# Fitting a minibinder to the helical face of Prp

The binder covered a mostly helical face of Prp, a ribosomal processing cysteine protease from Streptococcus. This surface ran from a patch of small side chains, past asparagines and leucines, to an aspartate at its rim. The 68-residue minibinder met it with four helices.

Target sequence: MIKATISKLSNGDPVNIKIMGHAASGEYGHDVMCAAVSTLSVNLINSLEHLAAYIPKYRINDITGGEMIIDFSNLDTTPNKEIIQLLFESFLLGMTKLSEDSPEYVKTSVMTN

Starting binder sequence: MKKLSRKEAIEEFIREMLKAAQANPEDFIKGKGKGKEAAEFLKTMSKEELINLNLLLVEIAKEELKKS

A model of the two together, with the target as the first chain:
Amino acid sequence: MIKATISKLSNGDPVNIKIMGHAASGEYGHDVMCAAVSTLSVNLINSLEHLAAYIPKYRINDITGGEMIIDFSNLDTTPNKEIIQLLFESFLLGMTKLSEDSPEYVKTSVMTN
Amino acid sequence: MKKLSRKEAIEEFIREMLKAAQANPEDFIKGKGKGKEAAEFLKTMSKEELINLNLLLVEIAKEELKKS
Repeated sequence: MIKATISKLSNGDPVNIKIMGHAASGEYGHDVMCAAVSTLSVNLINSLEHLAAYIPKYRINDITGGEMIIDFSNLDTTPNKEIIQLLFESFLLGMTKLSEDSPEYVKTSVMTN
Repeated sequence: MKKLSRKEAIEEFIREMLKAAQANPEDFIKGKGKGKEAAEFLKTMSKEELINLNLLLVEIAKEELKKS
């Protein structure tokens, strides 16, 4: 099961995205959903750079079996927060739809601080 | 030559990304090989296209899931 924990502030600013269970398993359904989550994540990272001139920190931990972290701790370095919030909410919508439609493969948790 | 509509080109792009992410997940995420091609295609997209991309991706992934 892919588990995504997405943290944001009450004003809508993204804080952190953590995705676990992302490693390929050989099961077709799990691997299809892993590909979908990877694609959503890559789309987010590239869109942030292209549209908002913003590069979040991200880490991929291959050794522990597929952990990906996208970190927005440098968000205050950019004036483009409105676009960043929009792109982040689009990512969140995509992740939420995956977990609603395929709960056996994807669990999305949103934490508001 | 065959000329895809913009919508058809984006759908084909999504299917190619899903295949690349399954075949080489590390390279795809790190922007190598097909991941680099994906980043270049995303640079050609408008803001409206990028916003709609994720919803279309979810629909296509659901279609792929049903093929097993």

All structures and binding outcomes here were computed, and none was measured. Each variant was compared with the reference, meaning the best design up to that point. Substitutions always refer to the binder.

## Helices 1 and 4 around target A35 to L40

Modeling suggested that L18K and N54M together greatly loosened binding. Binder L18 had rested on target A35 and A36, while binder N54 lay against target L40 and hydrogen-bonded to target S90. The variant had no reliable pose, so its contacts could not be read, and neither substitution could be blamed alone.

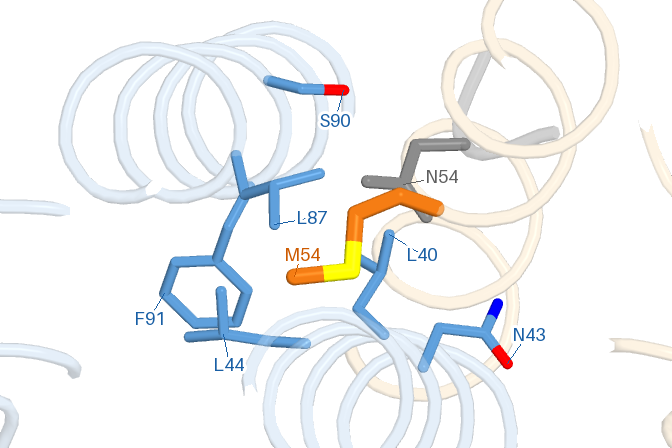
N54M with the variant overlaid on the earlier pose, showing the old side chain in gray, the new one in orange, and target residues including L40, N43 and S90 in blue. Only one of the repeated predictions is pictured each time, with dashes for its possible hydrogen bonds; only those that persist from model to model count as bonds in the text.

For Q22D, the computed verdict was likely no change in binding. In helix 1, the glutamine had touched target A35. The shorter aspartate also met target C34 and S38, hydrogen-bonding to the serine. Binder A21 and F28 lost contacts while I29 gained some, so gains and losses may have canceled.

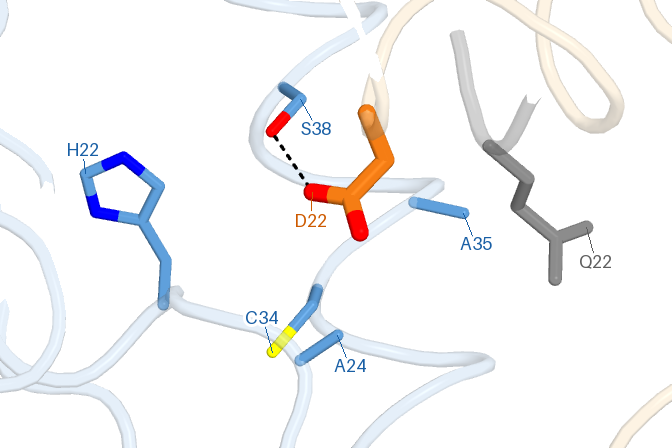
Q22D near target C34, A35 and S38, with the old binder overlaid on the new pose.

Applied to the reference, A21F was predicted to disfavor binding. The alanine had sat against target A35, and the ring extended to target S38. However, binder F28 and I29 both lost touch with that serine, suggesting that so large a side chain displaced its neighbors.

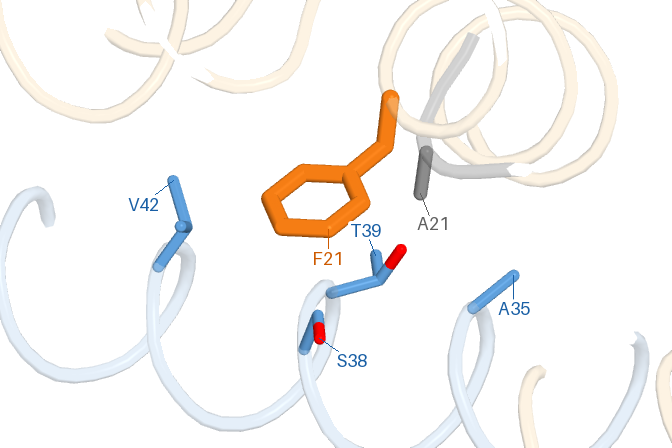
A21F beside target A35, S38, T39 and V42.

With A61K, computed affinity was far lower. This helix 4 alanine had only grazed target V32, M33 and A36, and the lysine variant found no dependable pose. Those light contacts may have marked a tight, nonpolar gap with no room for a long, charged side chain.

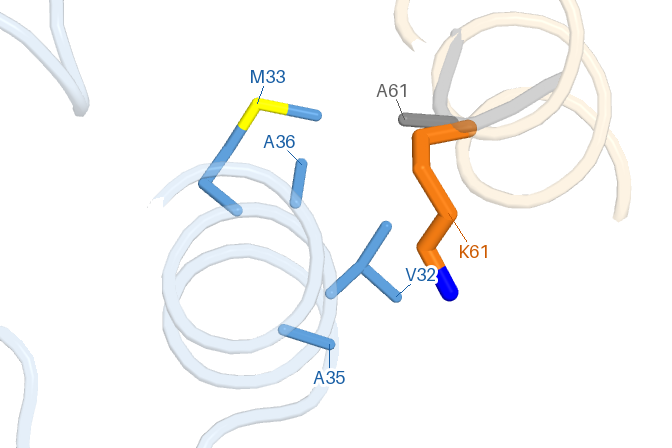
A61K facing target V32, M33, A35 and A36.

The M17I variant was predicted to bind worse. Both side chains touched target T39 from helix 1, although binder F28 lost its contact with target S38. A branched isoleucine may have fitted less well than a flexible methionine, but the contacts offered little explanation.

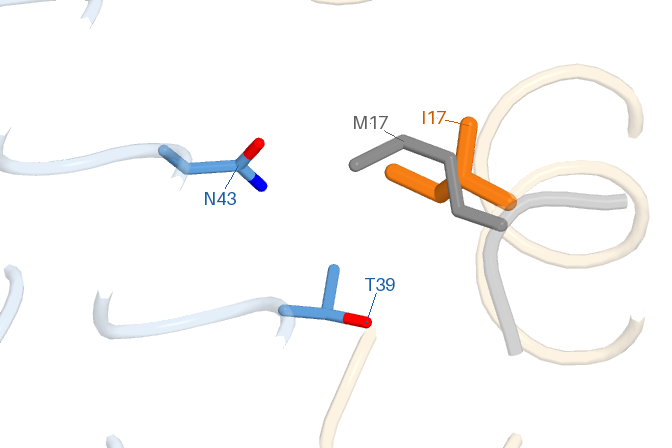
M17I next to target T39 and N43.

## Along helix 4

L50W was predicted to leave binding about where it was. The leucine had touched target L51, and tryptophan spread onto target N43, N46 and S47 as well. Covering more of this largely polar patch with a ring brought no evident benefit.

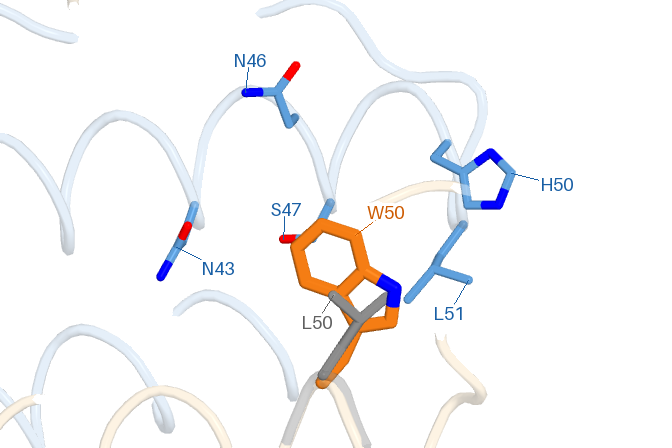
L50W among target N43, N46, S47, H50 and L51.

The modeled complex suggested that K62R did not change binding. Lysine and arginine each formed a salt bridge with target D101, so the same charge did the same job.

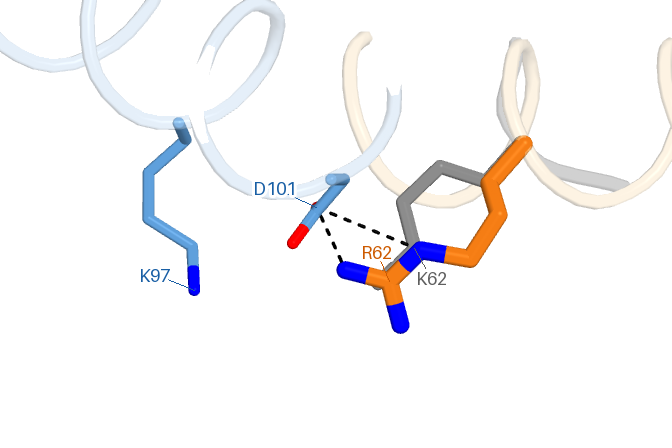
K62R near target K97 and D101.

The prediction for N54F was much worse binding. The ring kept the contact with target L40 and reached target N43, L44 and F91, but it could not reproduce the asparagine's hydrogen bond to target S90. This site appeared to value a compact polar partner over extra hydrophobic contact.

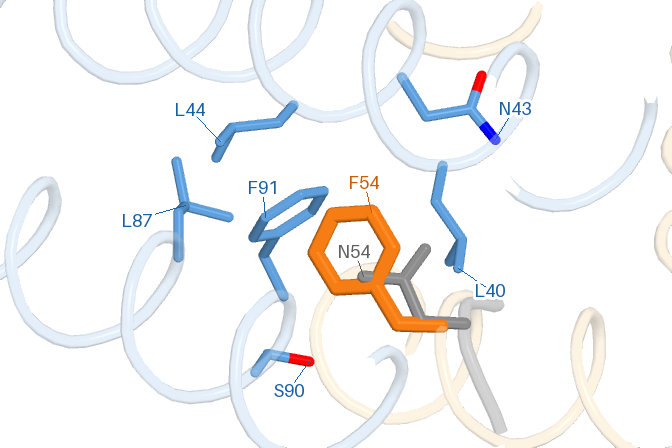
N54F surrounded by target L40, N43, L44, L87, S90 and F91.

In the calculations, V58Y was binding-neutral. Valine had nestled against target G94, K97 and L98. Tyrosine gave up the glycine contact and hydrogen-bonded to target D101, while contacts shifted in binder helices 1 and 2. The exchange seemed roughly even.

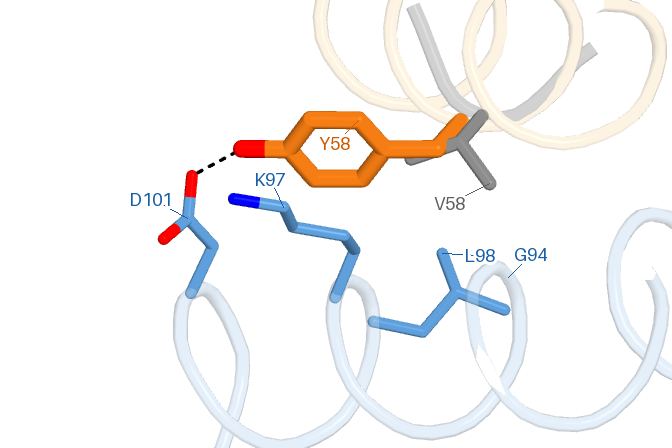
V58Y beside target G94, K97, L98 and D101.

Predicted affinity was higher with L50Q, which became the new reference. Glutamine touched target L51 just as leucine had, so the contacts did not explain the gain. An amide may simply have suited the polar surroundings better than leucine or tryptophan.

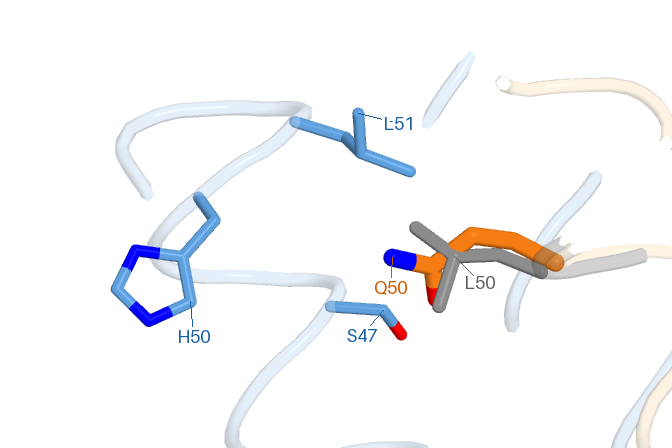
L50Q near target S47, H50 and L51.

## Helix 3 and the residues around it

The variant combining L42Y and L57N was expected to bind worse. In helix 3, the tyrosine kept leucine's contact with target N46 and added a hydrogen bond to target N43. In helix 4, the asparagine stayed against target T39 and L40 and bonded to the backbone of target A36, while binder M17 lost hold of target T39. The new bonds may not have repaid the loss of nonpolar packing, though the substitutions could not be judged separately.

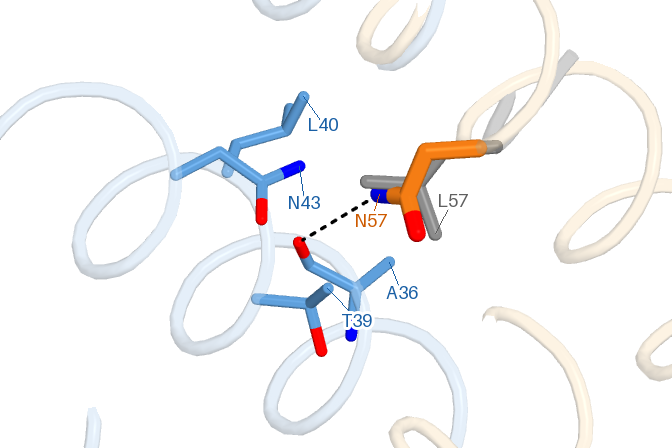
L57N beside target A36, T39, L40 and N43.

Against the reference, L42Q was predicted to make a better binder, and it was carried forward with L50Q. Where leucine had merely leaned on target N46, glutamine hydrogen-bonded to that residue and to the backbone of target N43. Further bonds appeared from binder N54 to target N43, and from the binder's M45 backbone to target H50. An amide both donates and accepts hydrogen bonds, which plausibly suited these asparagines.

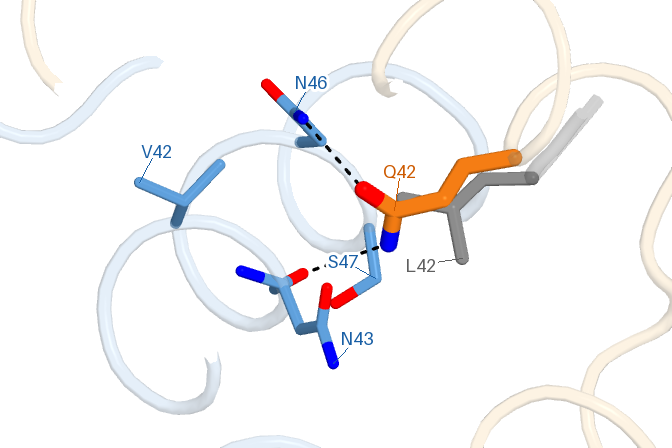
L42Q facing target V42, N43, N46 and S47.

Modeling indicated that M17Y loosened binding sharply. Tyrosine scarcely reached target T39, where methionine had fitted. Binder Q42 traded its bond to the target N43 backbone for one to the side chain, and binder M45 lost its bond to target H50. As with isoleucine, a stiffer shape seemed a poor replacement for methionine.

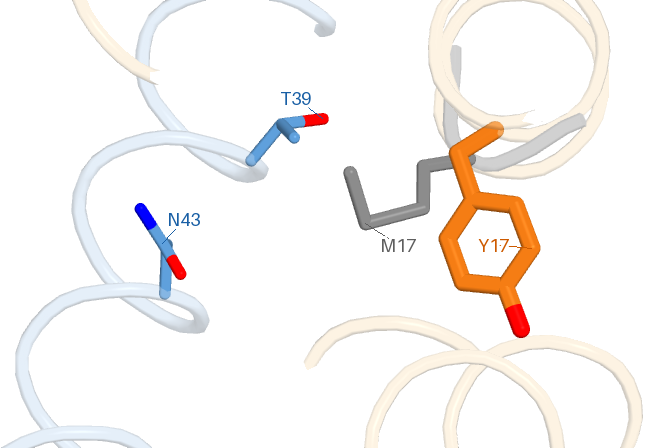
M17Y next to target T39 and N43.

K62Y came out with no predicted change in binding. Tyrosine still touched target D101 but formed no salt bridge, and binder N54 lost its bond to target N43. Since lysine, arginine and tyrosine fared alike, the charge pair at this rim apparently contributed little.

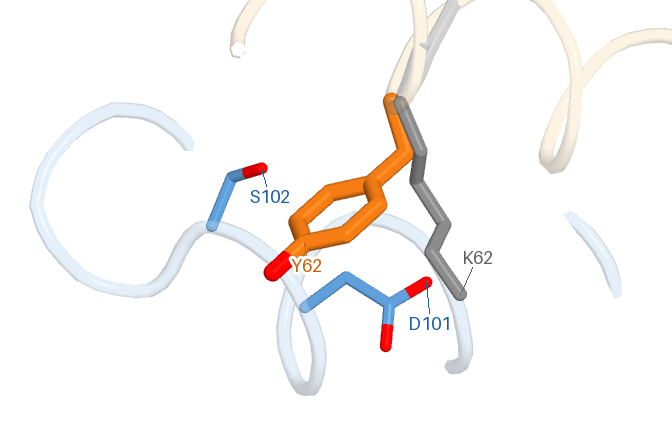
K62Y near target D101 and S102.

Together, Q42Y and I51S were predicted to disfavor binding strongly. Tyrosine abandoned the glutamine's bonds to target N43 and N46 and lay against target S47. In helix 4, serine made no lasting contact where isoleucine had covered target L86 and S90. The binder's backbone bonds to target H50 also vanished. Either the polar or the hydrophobic loss could have been responsible.

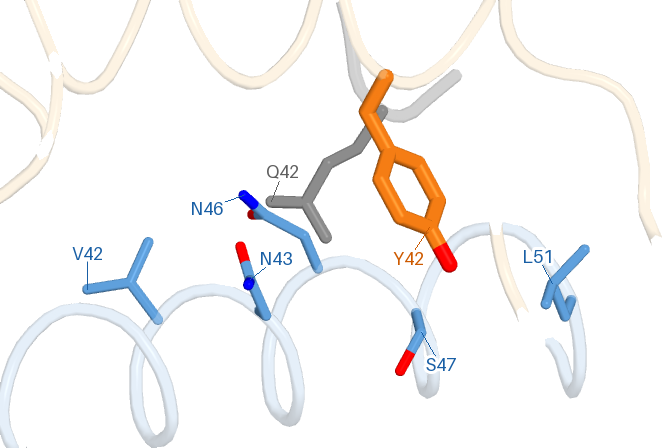
Q42Y among target V42, N43, N46, S47 and L51.

With I29K and N54Y, affinity appeared far lower in the model. The helix 2 isoleucine had touched target S38 and I60, whereas lysine met target M68. Tyrosine hydrogen-bonded to target N43 and S47 but lost the asparagine's bond to target S90. That loss echoed N54F, although the lysine may have shared the blame.

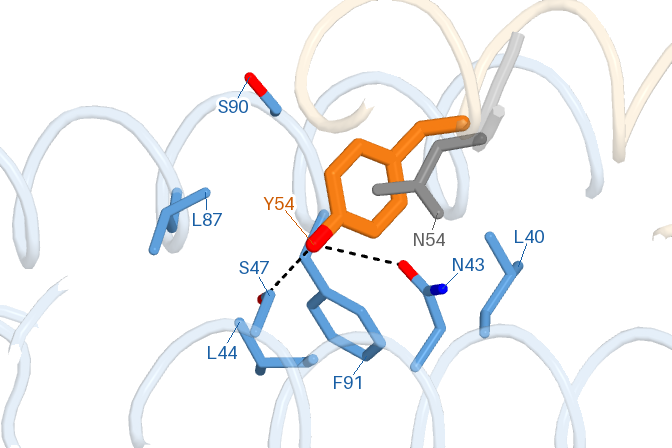
N54Y surrounded by target L40, N43, S47, S90 and F91.

## Helix 1 over the target's alanines

The L18R variant was predicted to bind much worse. Arginine left leucine's seat on target A35 and A36 and hydrogen-bonded to the backbone of target V32, while contacts rearranged across binder helices 1 and 2. The alanines offer no counter-charge and presumably needed a nonpolar cover, a reading also consistent with the earlier variant containing L18K.

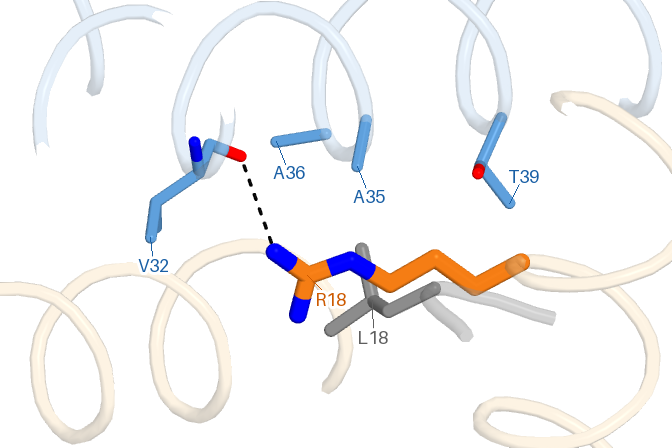
L18R beside target V32, A35, A36 and T39.

A21V with Q22D was predicted to improve on the reference, and both were kept. Valine extended alanine's contact with target A35 to target S38. Aspartate, in place of a glutamine that had simply touched target A35, met target C34 and hydrogen-bonded to target S38 and the A35 backbone. Binder F13, M17 and E26 gained contacts, while F28 and I29 lost some. Valine may have filled space without phenylalanine's bulk. Q22D alone had been neutral in the starting design, but valine was never tried alone, so the gain belonged to the pair.

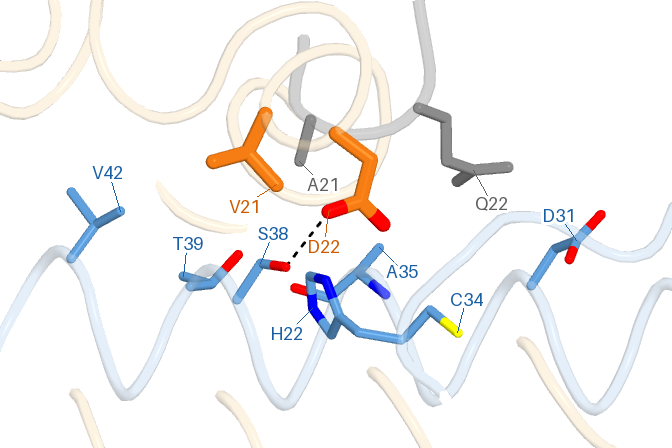
A21V and Q22D near target C34, A35, S38 and T39, with the old binder overlaid on the new pose.

## The whole interface

The best design overall carried A21V, Q22D, L42Q and L50Q. It was predicted to bind far better than the starting design, with a confidently modeled interface.

Final binder sequence: MKKLSRKEAIEEFIREMLKAVDANPEDFIKGKGKGKEAAEFQKTMSKEEQINLNLLLVEIAKEELKKS

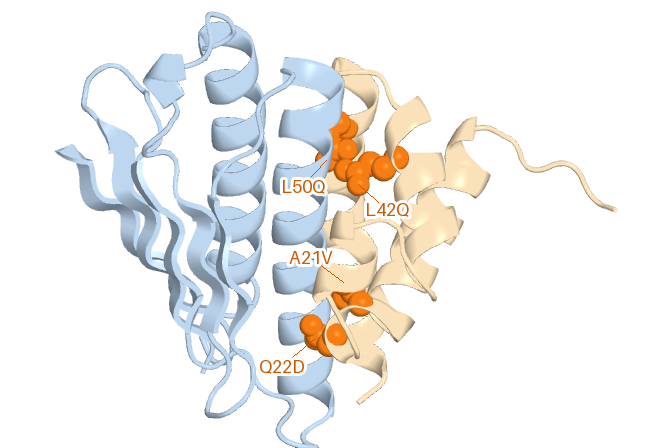
The final complex, with the target in pale blue, the binder in pale orange, and side chains that differ from the start as orange spheres.

Around target A35, A36 and T39, the predictions favored closely fitting nonpolar side chains: methionine at binder position 17, leucine at 18 and alanine at 61. Valine at 21 was favored in combination with aspartate at 22, which bonded to target S38. Binder I29, I51 and L57 supplied further nonpolar contact, although they were only replaced in paired substitutions.

Across the polar middle, the predictions favored amides: glutamine at binder position 42 for target N43 and N46, glutamine at 50 near target S47, and asparagine at 54 for target S90. Binder positions 58 and 62, toward target D101, were more forgiving and accepted tyrosine.

The changes to avoid, by these predictions, were long positive side chains at binder positions 18 and 61, branching at 17, and aromatic rings at 17, 21 and 54. Extra contact alone did not reliably help, and the modeled surface favored side chains that matched its local size and polarity.